The target is a HEAT repeat domain-containing protein from Pseudomonas: MSMYSRFDVCISRYADDEVPTDYWSDVEVVNASGILEEFSDTDWSELLAAVNGKSEFWILRMCESMGSVADERALAVLLDLMFHESETVRYAALDAIRSMTSSGVEAGKCFALIASAIERAKQENNQAGRVSVLNLEHLLTSR

The starting binder is a nanobody: EVQLVESGGGVVQPGGSLRLSCVASRITSGILLMAWYRQTPGNQRDWLATILRRGPTDYADSVKGRFTVSRDNAKNTVYLQMNSLRPEDTALYYCRDPFFDYWGQGTLVTVSS

Structure prediction before any mutation:
């Protein structure tokens, strides 16, 4: 079984609802992150090919698992998702980027793209992701 | 295995324009993002612009307002439109797929009178 297939199985178990279970949030998200850290280029290619066919909830779990992964390919996926048509996906991607940034992952050449996504989110009438967006803005401007 | 091929380089006078193309072949997953760089002899490659699959773009200050990156997803092609060219824009121009860290061979742009 490829590492992508292991990741898909892991994510799919927790992709039934927008809000994840406590077990996902406390335990299984770490397992999912560990699988991502084992991805080959082939696994990343499989993920890219598959992601547009996945449910929004699957994508949310994926974003949550990427926040602790120190890999530029995870960052690239999140950068794309910051501009997804779903507000919930956009905010999950921004929160994952906030988590990566507070862990020291470099976003230097991506700063303007992230700033643009933050400005869009600040102007939207959705409160769900606003706290995470403001926290990311604070990290980027004060440090 | 993705292959990137740049084209459109050439010799142009100051103030002129050129349009570079970067064609990606053997794509199974699509191009998530593409970046343009340039390099002068003896120097590191300088980042110029990035375009995401969904359209958003970002530019280095040195080219902002003069260069425009765009994409045609049906052709798996990314373009760099370069306007108001200056002698200091003379360089070898590369496209890069940062996801897999794959580079094209480069296309030469010479800006001289």
């Amino acid at each position: 079984m490829s590492m992508y297939s292991r990741f898909d199985v892991c994510i799919s178990r927790y992709a039934d609802d927008e809000v994840p279970t406590d077990y996902w949030s406390d335990v299984e998200v770490v397992n999912a992150s560990g699988i991502l850290e084992e991805f080959s280029d082939t696994d990343w290619s499989e993920l890219l090919a598959a992601v547009n066919g996945k449910s929004e909830f699957w994508i949310l779990r994926m974003c949550e698992s990427m926040g602790s992964v120190a890999d530029e390919r995870a960052l690239a996926v999140l950068l794309d998702l910051m501009f997804h048509e779903s507000e919930t996906v956009r905010y999950a991607a921004l929160d994952a980027i906030r988590s990566m940034t507070s862990s020291g992952v470099e976003a230097g050449k991506c700063f303007a793209l992230i700033a643009s996504a933050i400005e869009r989110a600040k102007q939207e009438n959705n409160q769900a992701g606003r706290v995470s967006v403001l926290n990311l803005e604070h990290l980027l401007t004060s440090r | 295995e993705v292959q990137l091929v740049e084209s459109g380089g050439g010799v142009v006078q100051p103030g002129g324009s050129l349009r570079l193309s970067c064609v990606a072949s053997r794509i199974t997953s699509g191009i998530l993002l593409m970046a343009w760089y340039r390099q002068t002899p003896g120097n590191q490659r300088d980042w110029l612009a990035t375009i995401l699959r969904r359209g958003p773009t970002d530019y280095a200050d040195s080219v902002k307002g003069r260069f425009t990156v765009s994409r045609d997803n049906a052709k798996n092609t990314v373009y760099l439109q370069m306007n108001s060219l200056r002698p200091e824009d003379t360089a070898l121009y590369y496209c890069r797929d940062p996801f897999f860290d794959y580079w094209g061979q480069g296309t030469l742009v010479t800006v001289s009178s």

The site is mostly helical, taking in target residues from D41 to N52, R73 to F83 and C110 to S116, along with H84 and K109 in loops. Both chains are numbered sequentially, without an antibody numbering scheme. Every structure and outcome here is computed, with effects judged by comparing predicted interfaces, and nothing is measured. Each mutant is made from, and compared with, the working design, the best one up to that point. All swaps are in the binder.

Problem. What does L33W do in CDR1?

Solution. Predicted affinity falls. The leucine only grazes target A76, whereas tryptophan lies against target A76, L79, C110 and L113. However, the neighbouring binder L32 loses target V77, so the large ring may gain its contacts by unsettling the fit next door.

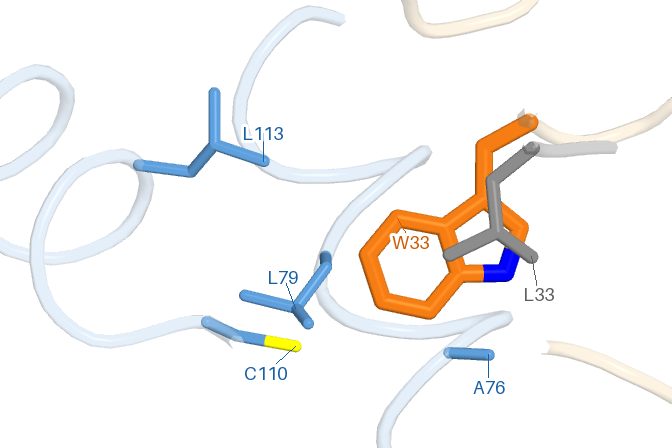
L33W is shown with target A76, L79, C110 and L113, the old side chain in gray, the new one in orange and target residues in blue. Only one of the repeated predictions is pictured each time, with dashes for its possible hydrogen bonds; a bond that most other predictions lack is treated as absent in the text.

Problem. How does L32K, also in CDR1, fare?

Solution. It scores far below the working design, and the model cannot place it reliably. The leucine sits against target L48, A76, V77 and D80. Although D80 could in principle pair with lysine, the rest of this patch is nonpolar, and burying a charge there is probably costly.

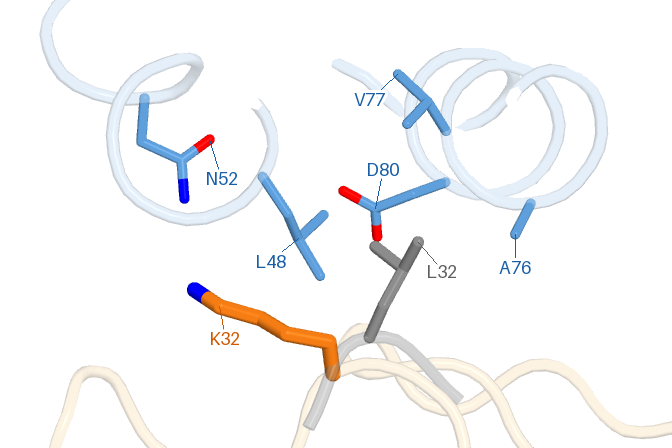
L32K is shown with target L48, N52, A76, V77 and D80.

Problem. What follows from F100S in CDR3?

Solution. The predicted effect is negative. Phenylalanine rests on target D41 and S45, while serine only brushes target K109. Binder T50 gains target L113, but binder F99 loses target A76 and V77. The ring at 100 seems to help seat its neighbour as well as covering surface itself.

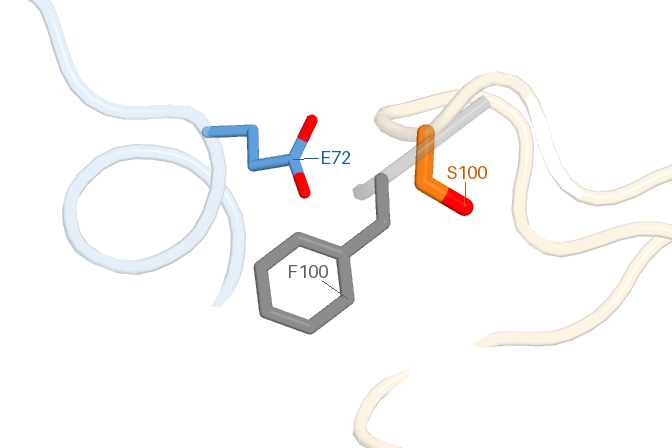
F100S is shown near target E72, with the old binder laid onto the new pose.

Problem. What about F99D, in the same loop?

Solution. This mutant is much less likely to bind, by the model, and has no dependable pose. F99 nestles among target W44, L48, R73, A76 and V77. Aspartate is short and strongly hydrated, so it presumably makes a poor filling for this largely hydrophobic pocket, even with R73 nearby.

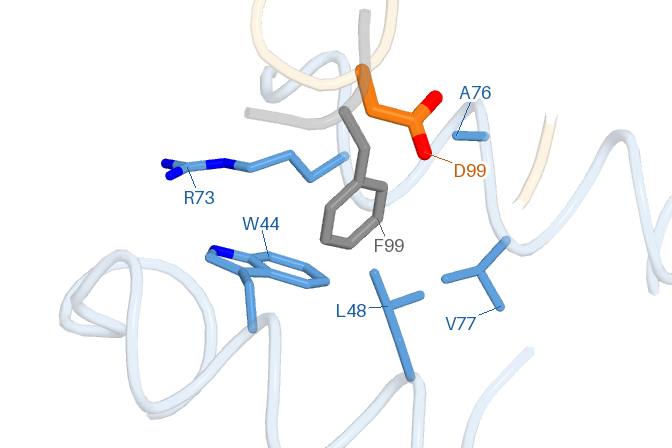
F99D is shown with target W44, L48, R73, A76 and V77.

Problem. How does S29K/L33F/P56D, spanning CDR1 and CDR2, compare?

Solution. Predicted binding is greatly reduced. In the working design, S29 touches target L48 and A49, L33 grazes target A76, and P56 meets target F83. The swaps put charges beside nonpolar surfaces and add bulk at 33. Any of these could hurt, and the pose is too uncertain to tell them apart.

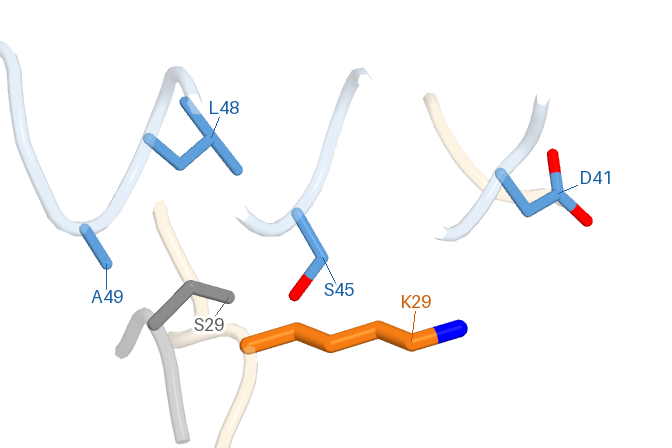
S29K is shown with target D41, S45, L48 and A49, the mutant laid onto the earlier design's pose.

Problem. And S29R/L32F/L52N, across the same two loops?

Solution. Predicted affinity falls sharply, with no trustworthy placement. Arginine is far longer than the serine beside target L48 and A49, and phenylalanine may crowd the space that L32 fills. Binder L52, which lies against target F83 and L113, turns polar. Each is a plausible cause, but none is isolated.

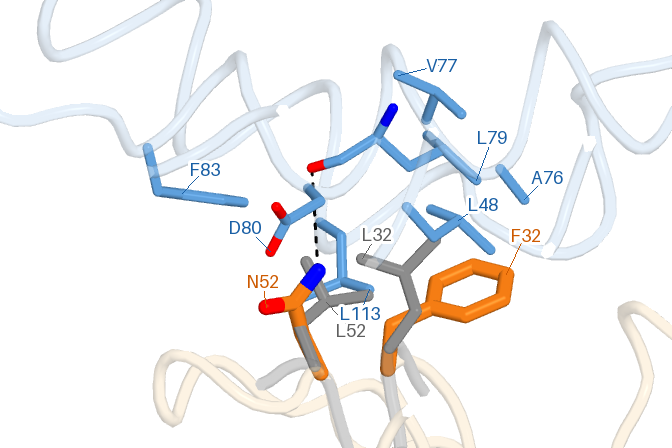
L32F and L52N are shown with target L48, A76, V77, L79, D80, F83 and L113.

Problem. What happens with P98D in CDR3?

Solution. Predicted affinity rises, and this becomes the working design. Proline has no consistent partner, while aspartate reaches target K109, whose positive charge probably suits it. CDR2 also adjusts: binder L52 gains target L79, binder R53 hydrogen-bonds to the backbone of target L48, and binder R54 to target N52. These changes may contribute, although R53 gives up its salt bridge to target D80 and binder D58 loses target A112.

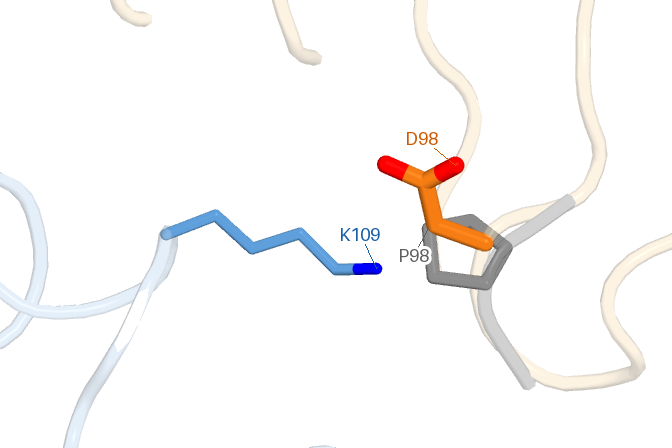
P98D is shown with target K109.

Problem. What does D58P do at the edge of CDR2?

Solution. The mutant scores below the working design. Aspartate touches target L113, and proline adds target A112. Elsewhere, binder S29 loses target A49, binder L52 loses target F83, and binder R53 loses its bond to the target L48 backbone. Proline restricts the main chain and may shift how the loops sit.

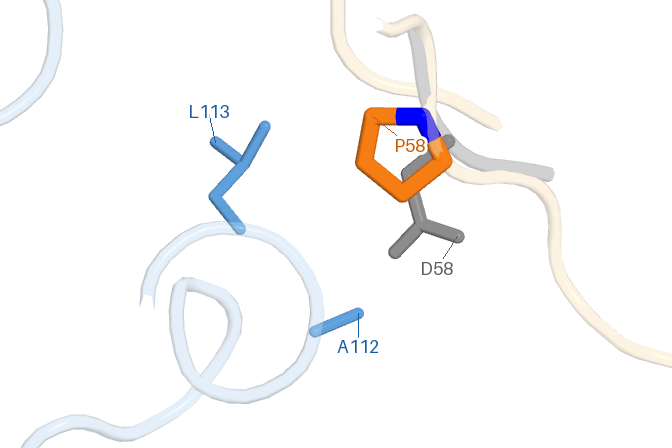
D58P is shown with target A112 and L113.

Problem. How does L32K/L33F/F99V, in CDR1 and CDR3, fare?

Solution. The predicted effect is strongly negative, and no reliable pose emerges. L32K was already very damaging alone in the starting design and could suffice here. F99V also shrinks the side chain beside target W44 and V77, and L33F adds a ring near target A76, but their shares are unknown.

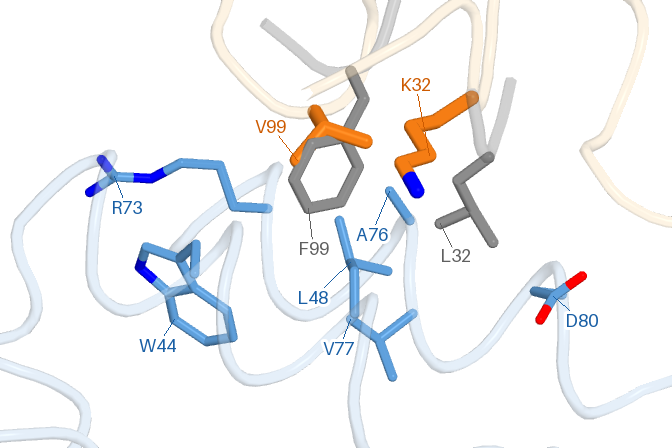
F99V and L32K are shown with target W44, L48, R73, A76, V77 and D80.

Problem. What comes of R54Q/P56A/F99Y, in CDR2 and CDR3?

Solution. It scores far below the working design. R54 forms salt bridges with target D80 and E85, hydrogen-bonds to target N52 and D80, and lies along target F83 and H84. Glutamine keeps only F83. Alanine at 56 still touches F83, and tyrosine at 99 keeps its pocket, adding a hydrogen bond to the target W44 backbone. Binder R53 regains its D80 salt bridge, but binder L52, D98 and F100 lose target L79, K109 and D41, respectively. Losing the arginine at 54 is the likeliest cause, though it is not tested alone.

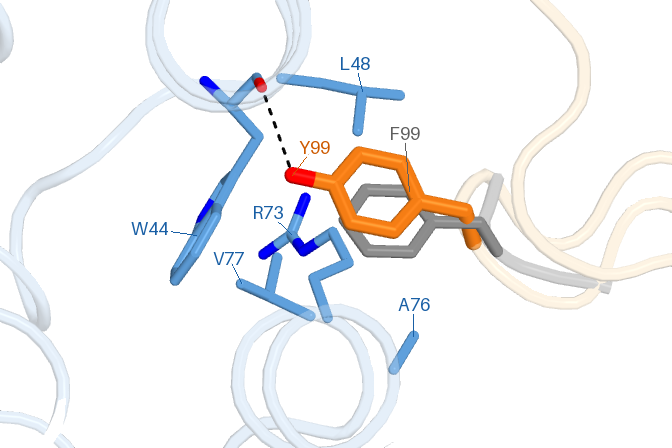
F99Y is shown with target W44, L48, R73, A76 and V77.

Problem. What is the effect of R96Y/F99V/F100Y, all in CDR3?

Solution. Predicted binding is much reduced. Tyrosine at 96 replaces a positive charge near target K109 with a direct contact, which looks helpful. But valine at 99 retains only target R73, and tyrosine at 100 keeps D41 while losing target W44, S45 and L48. Binder D58 regains target A112, and binder D98 comes near the like charge of target E72. The lost hydrophobic contact probably outweighs any relief at 96.

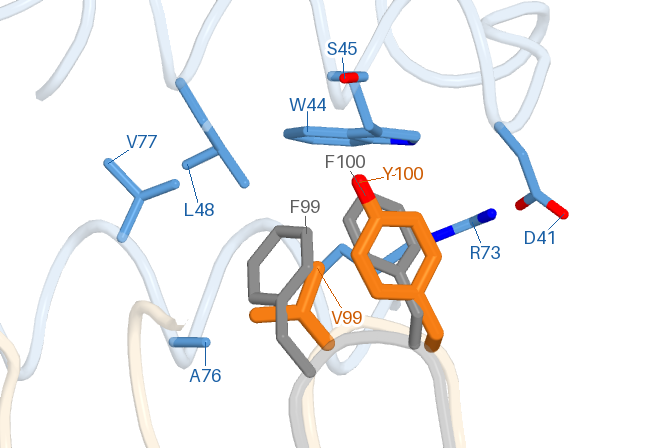
F99V and F100Y are shown with target D41, W44, S45, L48, R73, A76 and V77.

Problem. What does R53Y do in CDR2?

Solution. Predicted binding is essentially unchanged, and the working design keeps R53. The arginine's hydrogen bond to the target L48 backbone gives way to a backbone hydrogen bond with target D80, while binder R54 loses its salt bridge to target E85. Neither lost interaction appears essential.

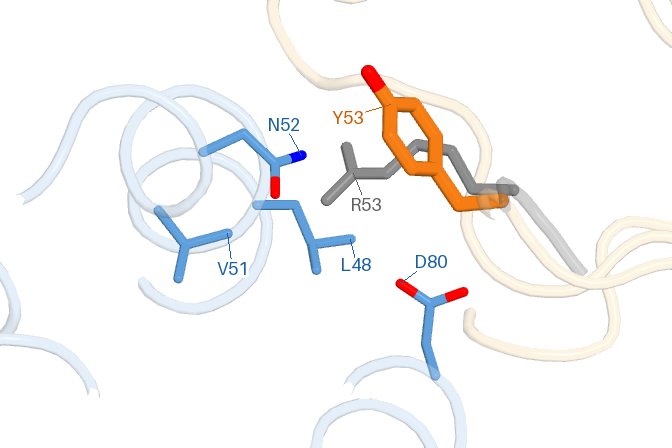
R53Y is shown with target L48, V51, N52 and D80.

Problem. How does T28M/L32V/D58I, in CDR1 and CDR2, compare?

Solution. It is less likely to bind, by the model. Threonine skims target S45 and A49, and methionine finds no lasting partner. Valine at 32 holds target L48 and D80 but loses A76 and V77, while isoleucine at 58 keeps target L113. Binder R53 recovers its D80 salt bridge, but binder S29 loses L48 and A49, and binder L52 loses target L79. Valine may be too short, though the other swaps could share the blame.

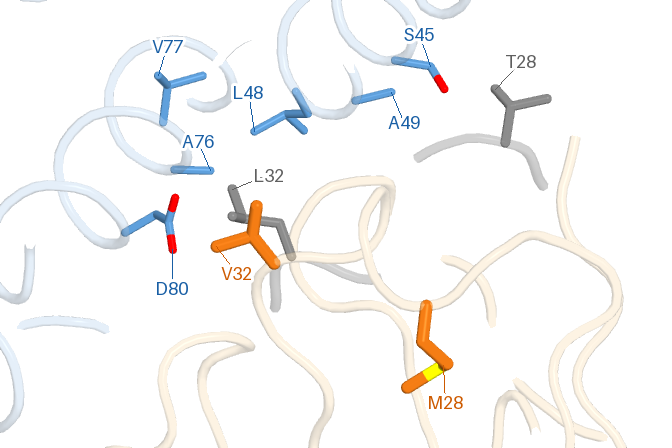
L32V and T28M are shown with target S45, L48, A49, A76, V77 and D80.

Problem. What follows from S29G in CDR1?

Solution. The predicted effect is positive, and the swap is carried forward. Serine presses against target L48 and A49, whereas glycine only skims these and S45. The contacts do not explain the gain. Perhaps glycine's small size or backbone freedom lets the loop settle more comfortably against the helix.

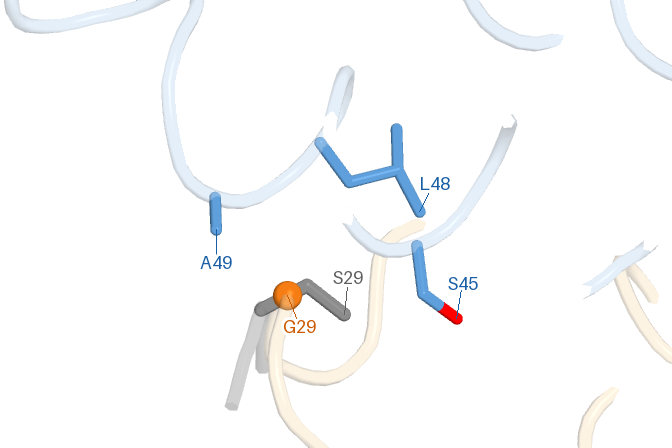
S29G is shown with target S45, L48 and A49.

Problem. What about L33M/P56G/D98E, with a swap in each CDR?

Solution. Predicted binding is improved, and all three swaps are kept. Where leucine grazed target A76, methionine reaches target C110, possibly because a slender, flexible chain fits better than tryptophan did. Glycine at 56 trades proline's contact with target F83 for a light touch on F83 and L113. Glutamate keeps the salt bridge to target K109 that D98 makes in the working design, and binder D58 regains target A112. No single swap can take the credit.

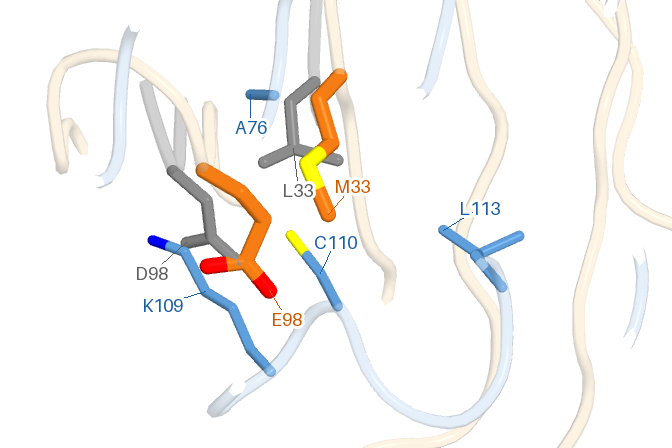
L33M and D98E are shown with target A76, K109, C110 and L113.

This last mutant is the best overall, carrying S29G/L33M/P56G/P98E relative to the start. It scores far above the starting design, and its predicted interface is confident.

Its sequence is: EVQLVESGGGVVQPGGSLRLSCVASRITGGILMMAWYRQTPGNQRDWLATILRRGGTDYADSVKGRFTVSRDNAKNTVYLQMNSLRPEDTALYYCRDEFFDYWGQGTLVTVSS

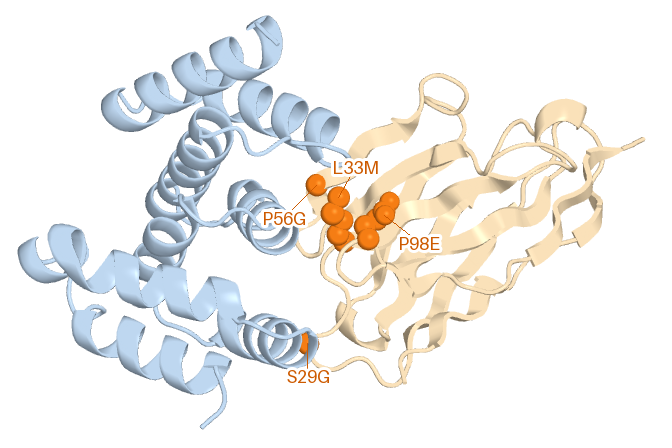
The whole final complex is shown with the target in pale blue, the binder in pale orange and side chains that differ from the start as orange spheres.

For this target, the predictions favor a hydrophobic centre: leucine at binder 32 and phenylalanine at 99 against target L48, A76 and V77, supported by phenylalanine at 100 along the helix bearing W44. Around it, they favor an acidic residue at binder 98 facing target K109, and glycine at 29. Arginine at 54, paired with target D80, and leucine at 52, against target F83 and L113, also look worth keeping, though both are changed only in combinations. Methionine at 33 and glycine at 56 are likewise supported only as part of a set, while 53 accepts arginine or tyrosine.

The predictions argue against a charge at binder 32 or 99, smaller side chains in the hydrophobic centre, tryptophan at 33 and proline at 58. They favor a new contact only when the surrounding interface keeps its fit.